# Nanobody design against an HTH luxR-type domain-containing protein

Target, an HTH luxR-type domain-containing protein from Paracoccaceae: MTALPPNAFTAHGSMGLHVMAAMAHFGTSRLSEREAEVAQLILQGHSSKVIARMLGNSPETVKVFRKRIHTKLGLATSAELFSLFLAALCAAPHGSTDDPLIHLN

Starting nanobody, numbered sequentially along the chain: QVQLQESGGGLVQPGGSLRLSCAASGSSISDYNVGWYRQPPGKQREWVATIWTDGSTKYADSVKGRFAISRDNAKNTVYLQMNDLKPEDTAVYYCNAWNPRDNSWGQGTQVTVSS

Structure prediction before any mutation:
Amino acid sequence: MTALPPNAFTAHGSMGLHVMAAMAHFGTSRLSEREAEVAQLILQGHSSKVIARMLGNSPETVKVFRKRIHTKLGLATSAELFSLFLAALCAAPHGSTDDPLIHLN
Amino acid sequence: QVQLQESGGGLVQPGGSLRLSCAASGSSISDYNVGWYRQPPGKQREWVATIWTDGSTKYADSVKGRFAISRDNAKNTVYLQMNDLKPEDTAVYYCNAWNPRDNSWGQGTQVTVSS
Repeated sequence: MTALPPNAFTAHGSMGLHVMAAMAHFGTSRLSEREAEVAQLILQGHSSKVIARMLGNSPETVKVFRKRIHTKLGLATSAELFSLFLAALCAAPHGSTDDPLIHLN
Repeated sequence: QVQLQESGGGLVQPGGSLRLSCAASGSSISDYNVGWYRQPPGKQREWVATIWTDGSTKYADSVKGRFAISRDNAKNTVYLQMNDLKPEDTAVYYCNAWNPRDNSWGQGTQVTVSS
């Protein structure tokens, strides 16, 4: 499955706007700005090689970011990153412009 | 499983200071990333500050320069020093500690800034 390009999501209806806002702010309360950017690209389905190309980094540099993201978010596996996003999306109020992670219990 | 208890809240005049404590028991707080969050009256929870296990910190723009988060592993406690308090800082403040195996919240402490 080919990963979607950045900002490929189209805001249709209230759910689409909610997903776009949540993705745009995901991780900003728990990660550095660069780490949040990488986390958002991972969630959009980009491989480490593609992320490295997009950001002008080596794949090894992206691997270091992935490890730091997991540590800072308290994750054991890559699958947990996507699950965390979905949980945060469900918890975040409609129309919020903050990191959805702040609304998790 | 870590258990967290916030303390240090209270009523304070604008411009005043308070230090909040997040005391941990059941586990060493040194193994956890810790964040402070607040819920103003009638509003949604918002992020305030984070301290990671390596000691690095990050702050919300609304509190930068006024608040300082710190960690004292010997006392098993994380602090939030709040200076130059404003009425908009009025909220219930919560600490949250997390790592790959655990995610715990305290019960909250009320901070009221009123003239």

All structures and binding outcomes here are computed predictions, with no experiment behind them.

Step 1. Predicted affinity for the target after N33F: reduced. In the starting design, Asn33 of CDR1 hydrogen-bonds to the backbone of target Thr71 and Lys72, at the end of a helix. Phenylalanine is larger and has no polar group to offer that backbone, which probably explains the loss. The variant cannot be placed reliably on the target, so its contacts are unknown. The starting design remains the parent.

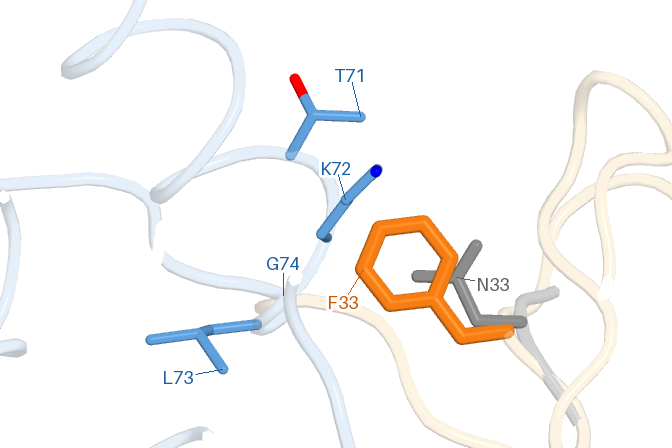
N33F overlaid on the parent's pose near target Thr71 and Lys72, with the old side chain in gray, the new one in orange and target residues in blue. Each close-up shows one of several predicted models, with close polar atoms joined by dashes; some don't hold up in repeat predictions, and the text doesn't count them.

Step 2. Computed for W52E: weaker binding to the target. Trp52 in CDR2 lies against target Arg30 and Lys72 and hydrogen-bonds to the backbone of Arg30. Glutamate could in principle suit these basic neighbors, but it gives up the broad indole surface, and no dependable pose emerges. In this parent, the charge apparently does not make up for what is removed. The mutation is not kept.

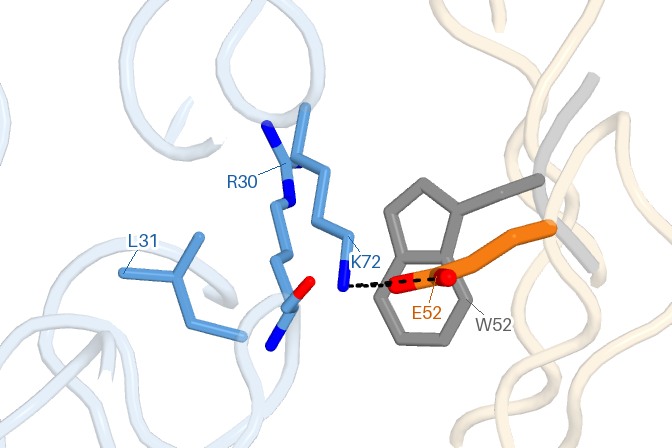
W52E beside target Arg30, Leu31 and Lys72.

Step 3. One would expect the N33D, P100V variant, compared with the parent, to bind the target more weakly. Asn33 loses the amide that can donate hydrogen bonds to the target backbone, while CDR3 loses the rigid Pro100 that rests on target Gly74 and Leu75. The binding mode becomes uncertain, and this step alone cannot divide the effect between the mutations. Neither is carried forward.

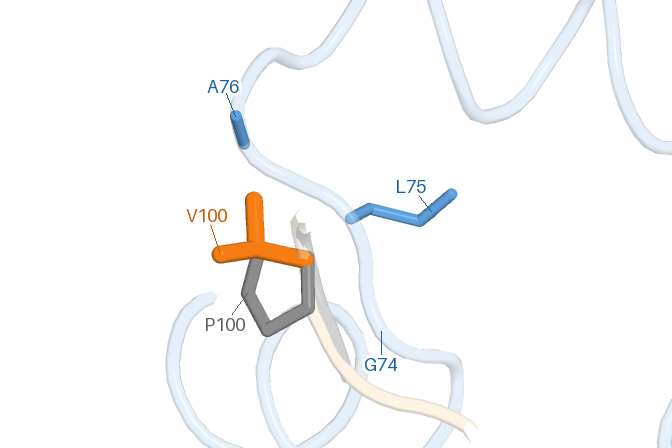
P100V overlaid on the parent's pose near target Gly74, Leu75 and Ala76.

Step 4. For the N96Q variant, the predicted strength of binding grows. Asn96 in CDR3 hydrogen-bonds to target Arg30, and Gln96 does the same. Glutamine keeps the neutral amide and adds a methylene, so it may meet the arginine with better geometry, although the contacts themselves show no difference that accounts for the gain. The N96Q design becomes the parent.

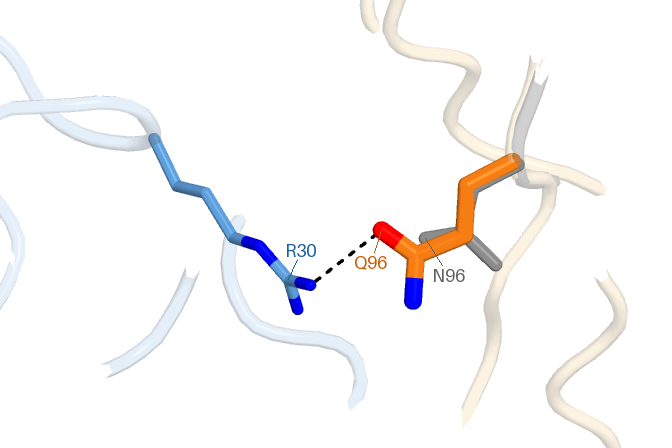
N96Q beside target Arg30.

Step 5. Binding affinity following K58W turns out much lower in the model. Lys58 in CDR2 hydrogen-bonds to the backbone of target Thr28 and Leu31. A flexible chain ending in an amino group is well suited to reaching the carbonyls of a loop, and a bulky, rigid indole is unlikely to do the same job. The variant has no trustworthy pose, and Lys58 stays.

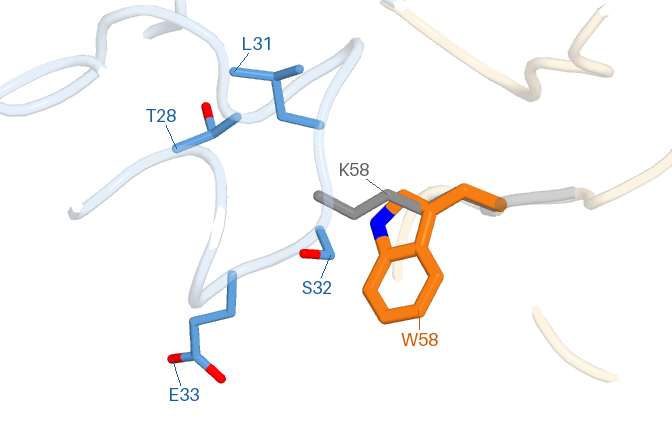
K58W overlaid on the parent's pose near target Thr28, Leu31, Ser32 and Glu33.

Step 6. Predicted outcome of T53L: it destabilizes the complex with the target. Neither Thr53 in CDR2 nor the leucine replacing it touches the target consistently, so the contacts do not explain the result. One possibility is that threonine helps shape the loop that presents its neighbors to the target. The parent is retained.

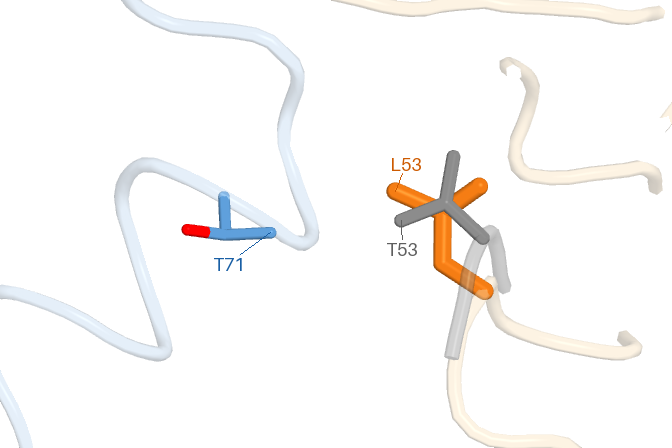
T53L with target Thr71.

Step 7. Predicted affinity for the target after N33D: greatly reduced. This time the mutation is made alone, on the Gln96 parent. Aspartate is nearly the same size as asparagine, but it cannot donate hydrogen bonds and would bring a negative charge toward the backbone carbonyls of target Thr71 and Lys72. No reliable pose is found. Matching the shape of Asn33 seems not to be enough, and the mutation is dropped.

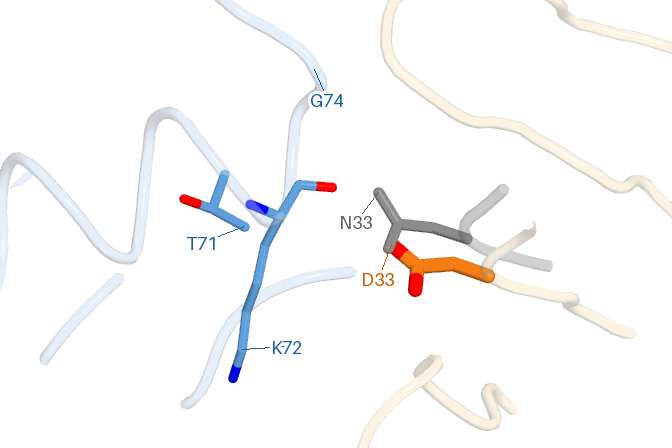
N33D near target Thr71, Lys72 and Gly74.

Step 8. Computed for N33M: much weaker binding to the target. Methionine is flexible and uncharged, yet it too lacks a donor for the backbone of target Thr71 and Lys72, and the placement of the nanobody is again uncertain. Aromatic, acidic and flexible hydrophobic replacements all fare worse than Asn33, which suggests that its hydrogen bonding is what matters. The parent keeps the asparagine.

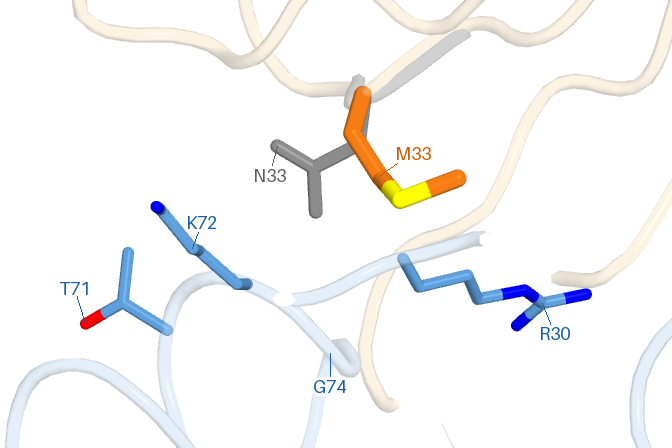
N33M overlaid on the parent's pose near target Arg30, Thr71, Lys72 and Gly74.

Step 9. One would expect the D54Y variant, compared with the parent, to bind the target far more weakly. In the parent, Asp54 of CDR2 forms a salt bridge with Arg68 on a target helix. Tyrosine removes the negative charge and puts a large ring in its place, and the model no longer settles on a convincing complex. Loss of the charge pair is the likely cause, though bulk may contribute. Asp54 stays.

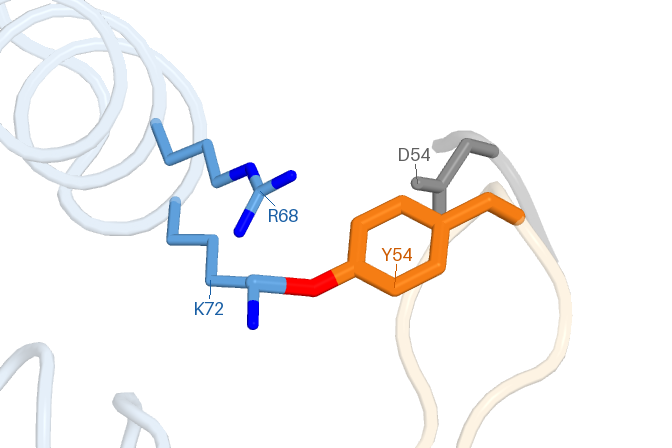
D54Y near target Arg68 and Lys72.

Step 10. For the S56V variant, the predicted strength of binding shrinks sharply. Ser56 in CDR2 only grazes target Arg68 and Lys72, and the valine variant yields no clear binding mode. So light a contact does little to explain so large a loss. A branched, nonpolar side chain may sit poorly beside these charged residues, or it may disturb the CDR2 turn. The mutation is discarded.

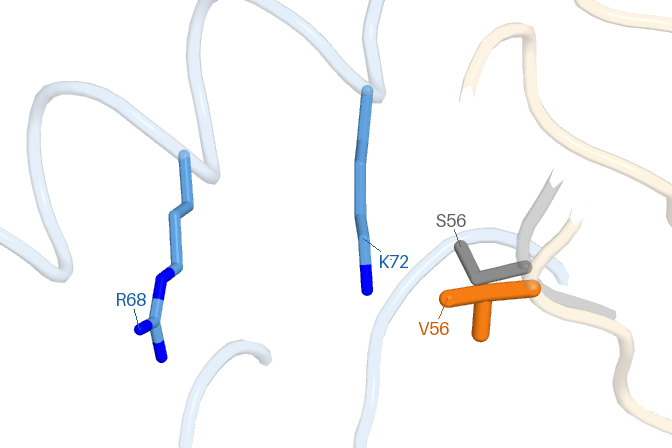
S56V near target Arg68 and Lys72.

Step 11. Binding affinity following W98D turns out far lower in the prediction. Trp98 in CDR3 lies against target Arg30 and hydrogen-bonds to the backbone of Lys72. Tryptophan can do both because it combines a broad aromatic face with an NH donor. Aspartate has neither, and the nearby positive charges evidently do not compensate. The pose cannot be established, and the parent keeps Trp98.

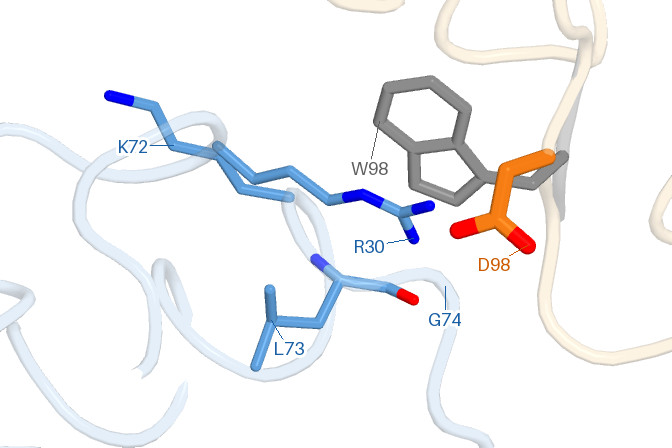
W98D overlaid on the parent's pose near target Arg30, Lys72, Leu73 and Gly74.

Step 12. Predicted outcome of W52E with P100H: the pair strongly stabilizes the complex with the target. Glu52 still touches target Lys72 but gives up the packing and backbone hydrogen bond that Trp52 made with Arg30. His100 contacts only Ala76, whereas Pro100 in the parent covers Gly74, Leu75 and Ala76. Meanwhile, binder Lys58 gains contact with target Ser29 and Arg30, perhaps using room left by the tryptophan.

The mutated residues touch less of the target than before, so their contacts do not readily explain the gain. W52E alone is unfavorable in step 2, but that parent has Asn96, and P100H is not tested alone. Neither mutation can therefore take the credit, and both pass into the new parent.

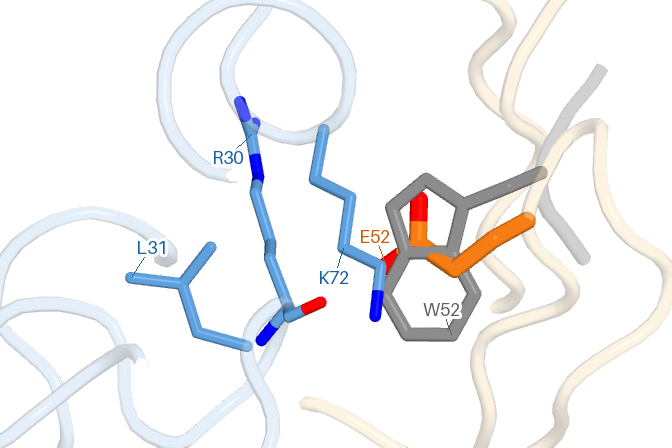
W52E beside target Arg30, Leu31 and Lys72.

Step 13. Predicted affinity for the target after E52D: improved. Glu52 lies against target Lys72 without a salt bridge, while Asp52 keeps that contact and also pairs with the lysine's charge. The shorter side chain appears to hold its carboxylate in a better place. Binder Lys58 loses its contact with target Arg30, but any cost is outweighed. The Asp52 design becomes the parent.

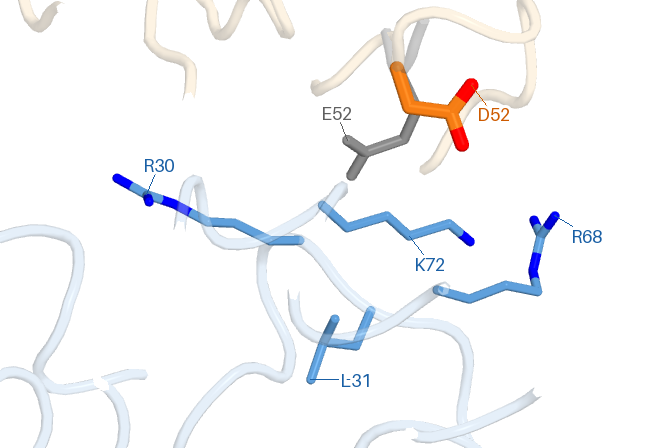
E52D among target Arg30, Leu31, Arg68 and Lys72.

Step 14. Computed for H100Y: essentially unaltered binding to the target. Tyr100 rests on target Ala76 just as His100 does, so the larger ring finds no new partner. Binder Asp52 loses its packing against target Lys72, with no clear net effect. This loop contact does not seem to depend on the imidazole in particular. With no gain, the parent keeps His100.

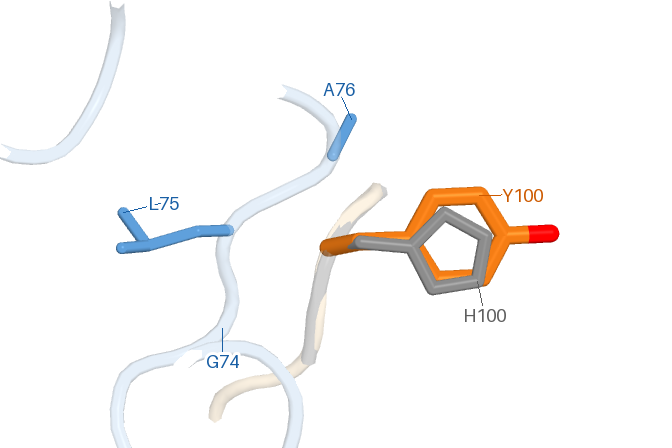
H100Y near target Gly74, Leu75 and Ala76.

Step 15. One would expect the Q96E variant, compared with the parent, to bind the target more weakly. The hydrogen bond from Gln96 to target Arg30 becomes a salt bridge, but elsewhere binder Arg45 loses its hydrogen bond to target Asn105, and binder Asn103 loses its bond to that residue's backbone. These losses at the target's C-terminal end, perhaps together with the cost of stripping water from a carboxylate, may outweigh the new charge pair. Gln96 stays.

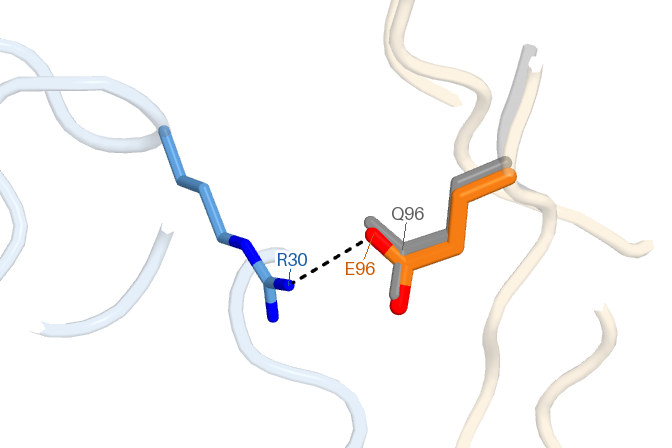
Q96E beside target Arg30.

Step 16. For the H100V variant, the predicted strength of binding persists at about the same level. Val100 reaches target Gly74 and Leu75 as well as Ala76, the residue His100 touches, but the wider contact brings no clear benefit. Valine's tolerance here also suggests that N33D is the main liability in step 3, although the parents differ. His100 is retained.

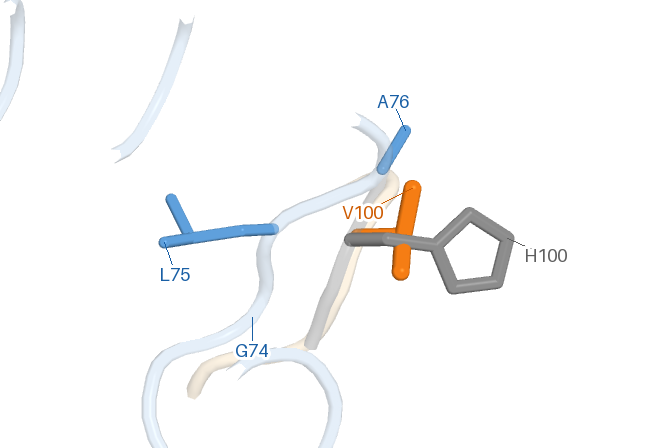
H100V near target Gly74, Leu75 and Ala76.

The best design overall is the one from step 13, which differs from the start by W52D, N96Q and P100H. It is predicted to bind much more tightly than the starting nanobody, and its interface is modelled with confidence.

Final sequence: QVQLQESGGGLVQPGGSLRLSCAASGSSISDYNVGWYRQPPGKQREWVATIDTDGSTKYADSVKGRFAISRDNAKNTVYLQMNDLKPEDTAVYYCQAWNHRDNSWGQGTQVTVSS

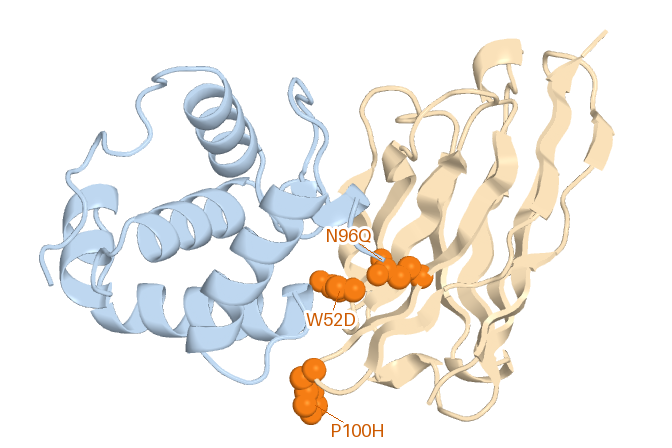
The final complex, with the target in pale blue, the nanobody in pale orange and the side chains that differ from the start as orange spheres.

Against this target, the predictions favor a binder that engages the basic side chains of Arg30, Arg68 and Lys72 and hydrogen-bonds to the backbone around them. In CDR2, they favor Asp54 opposite target Arg68 and, alongside Gln96 and His100, Asp52 opposite target Lys72. At target Arg30, they favor the neutral amide of Gln96 and the aromatic face of Trp98. The target backbone is best met by hydrogen-bond donors on the binder: Asn33 for Thr71 and Lys72, Trp98 for Lys72, and Lys58 for Thr28.

Binder position 100 is more permissive, with histidine, tyrosine and valine faring about equally. Binder Tyr37, Arg45, Trp47, Thr50 and Asn103 complete the modelled interface around target Ser29 and the C-terminal Ile102, Leu104 and Asn105, but no mutation tests them.

The predictions argue against replacing the donors at binder positions 33, 58 and 98, and against the larger, more hydrophobic residues tried at 53, 54 and 56. They also argue against adding acid simply because a basic target residue is near: aspartate is favored at 52 and 54, but the acidic replacements at 33, 96 and 98 all lower predicted binding, even where a salt bridge forms.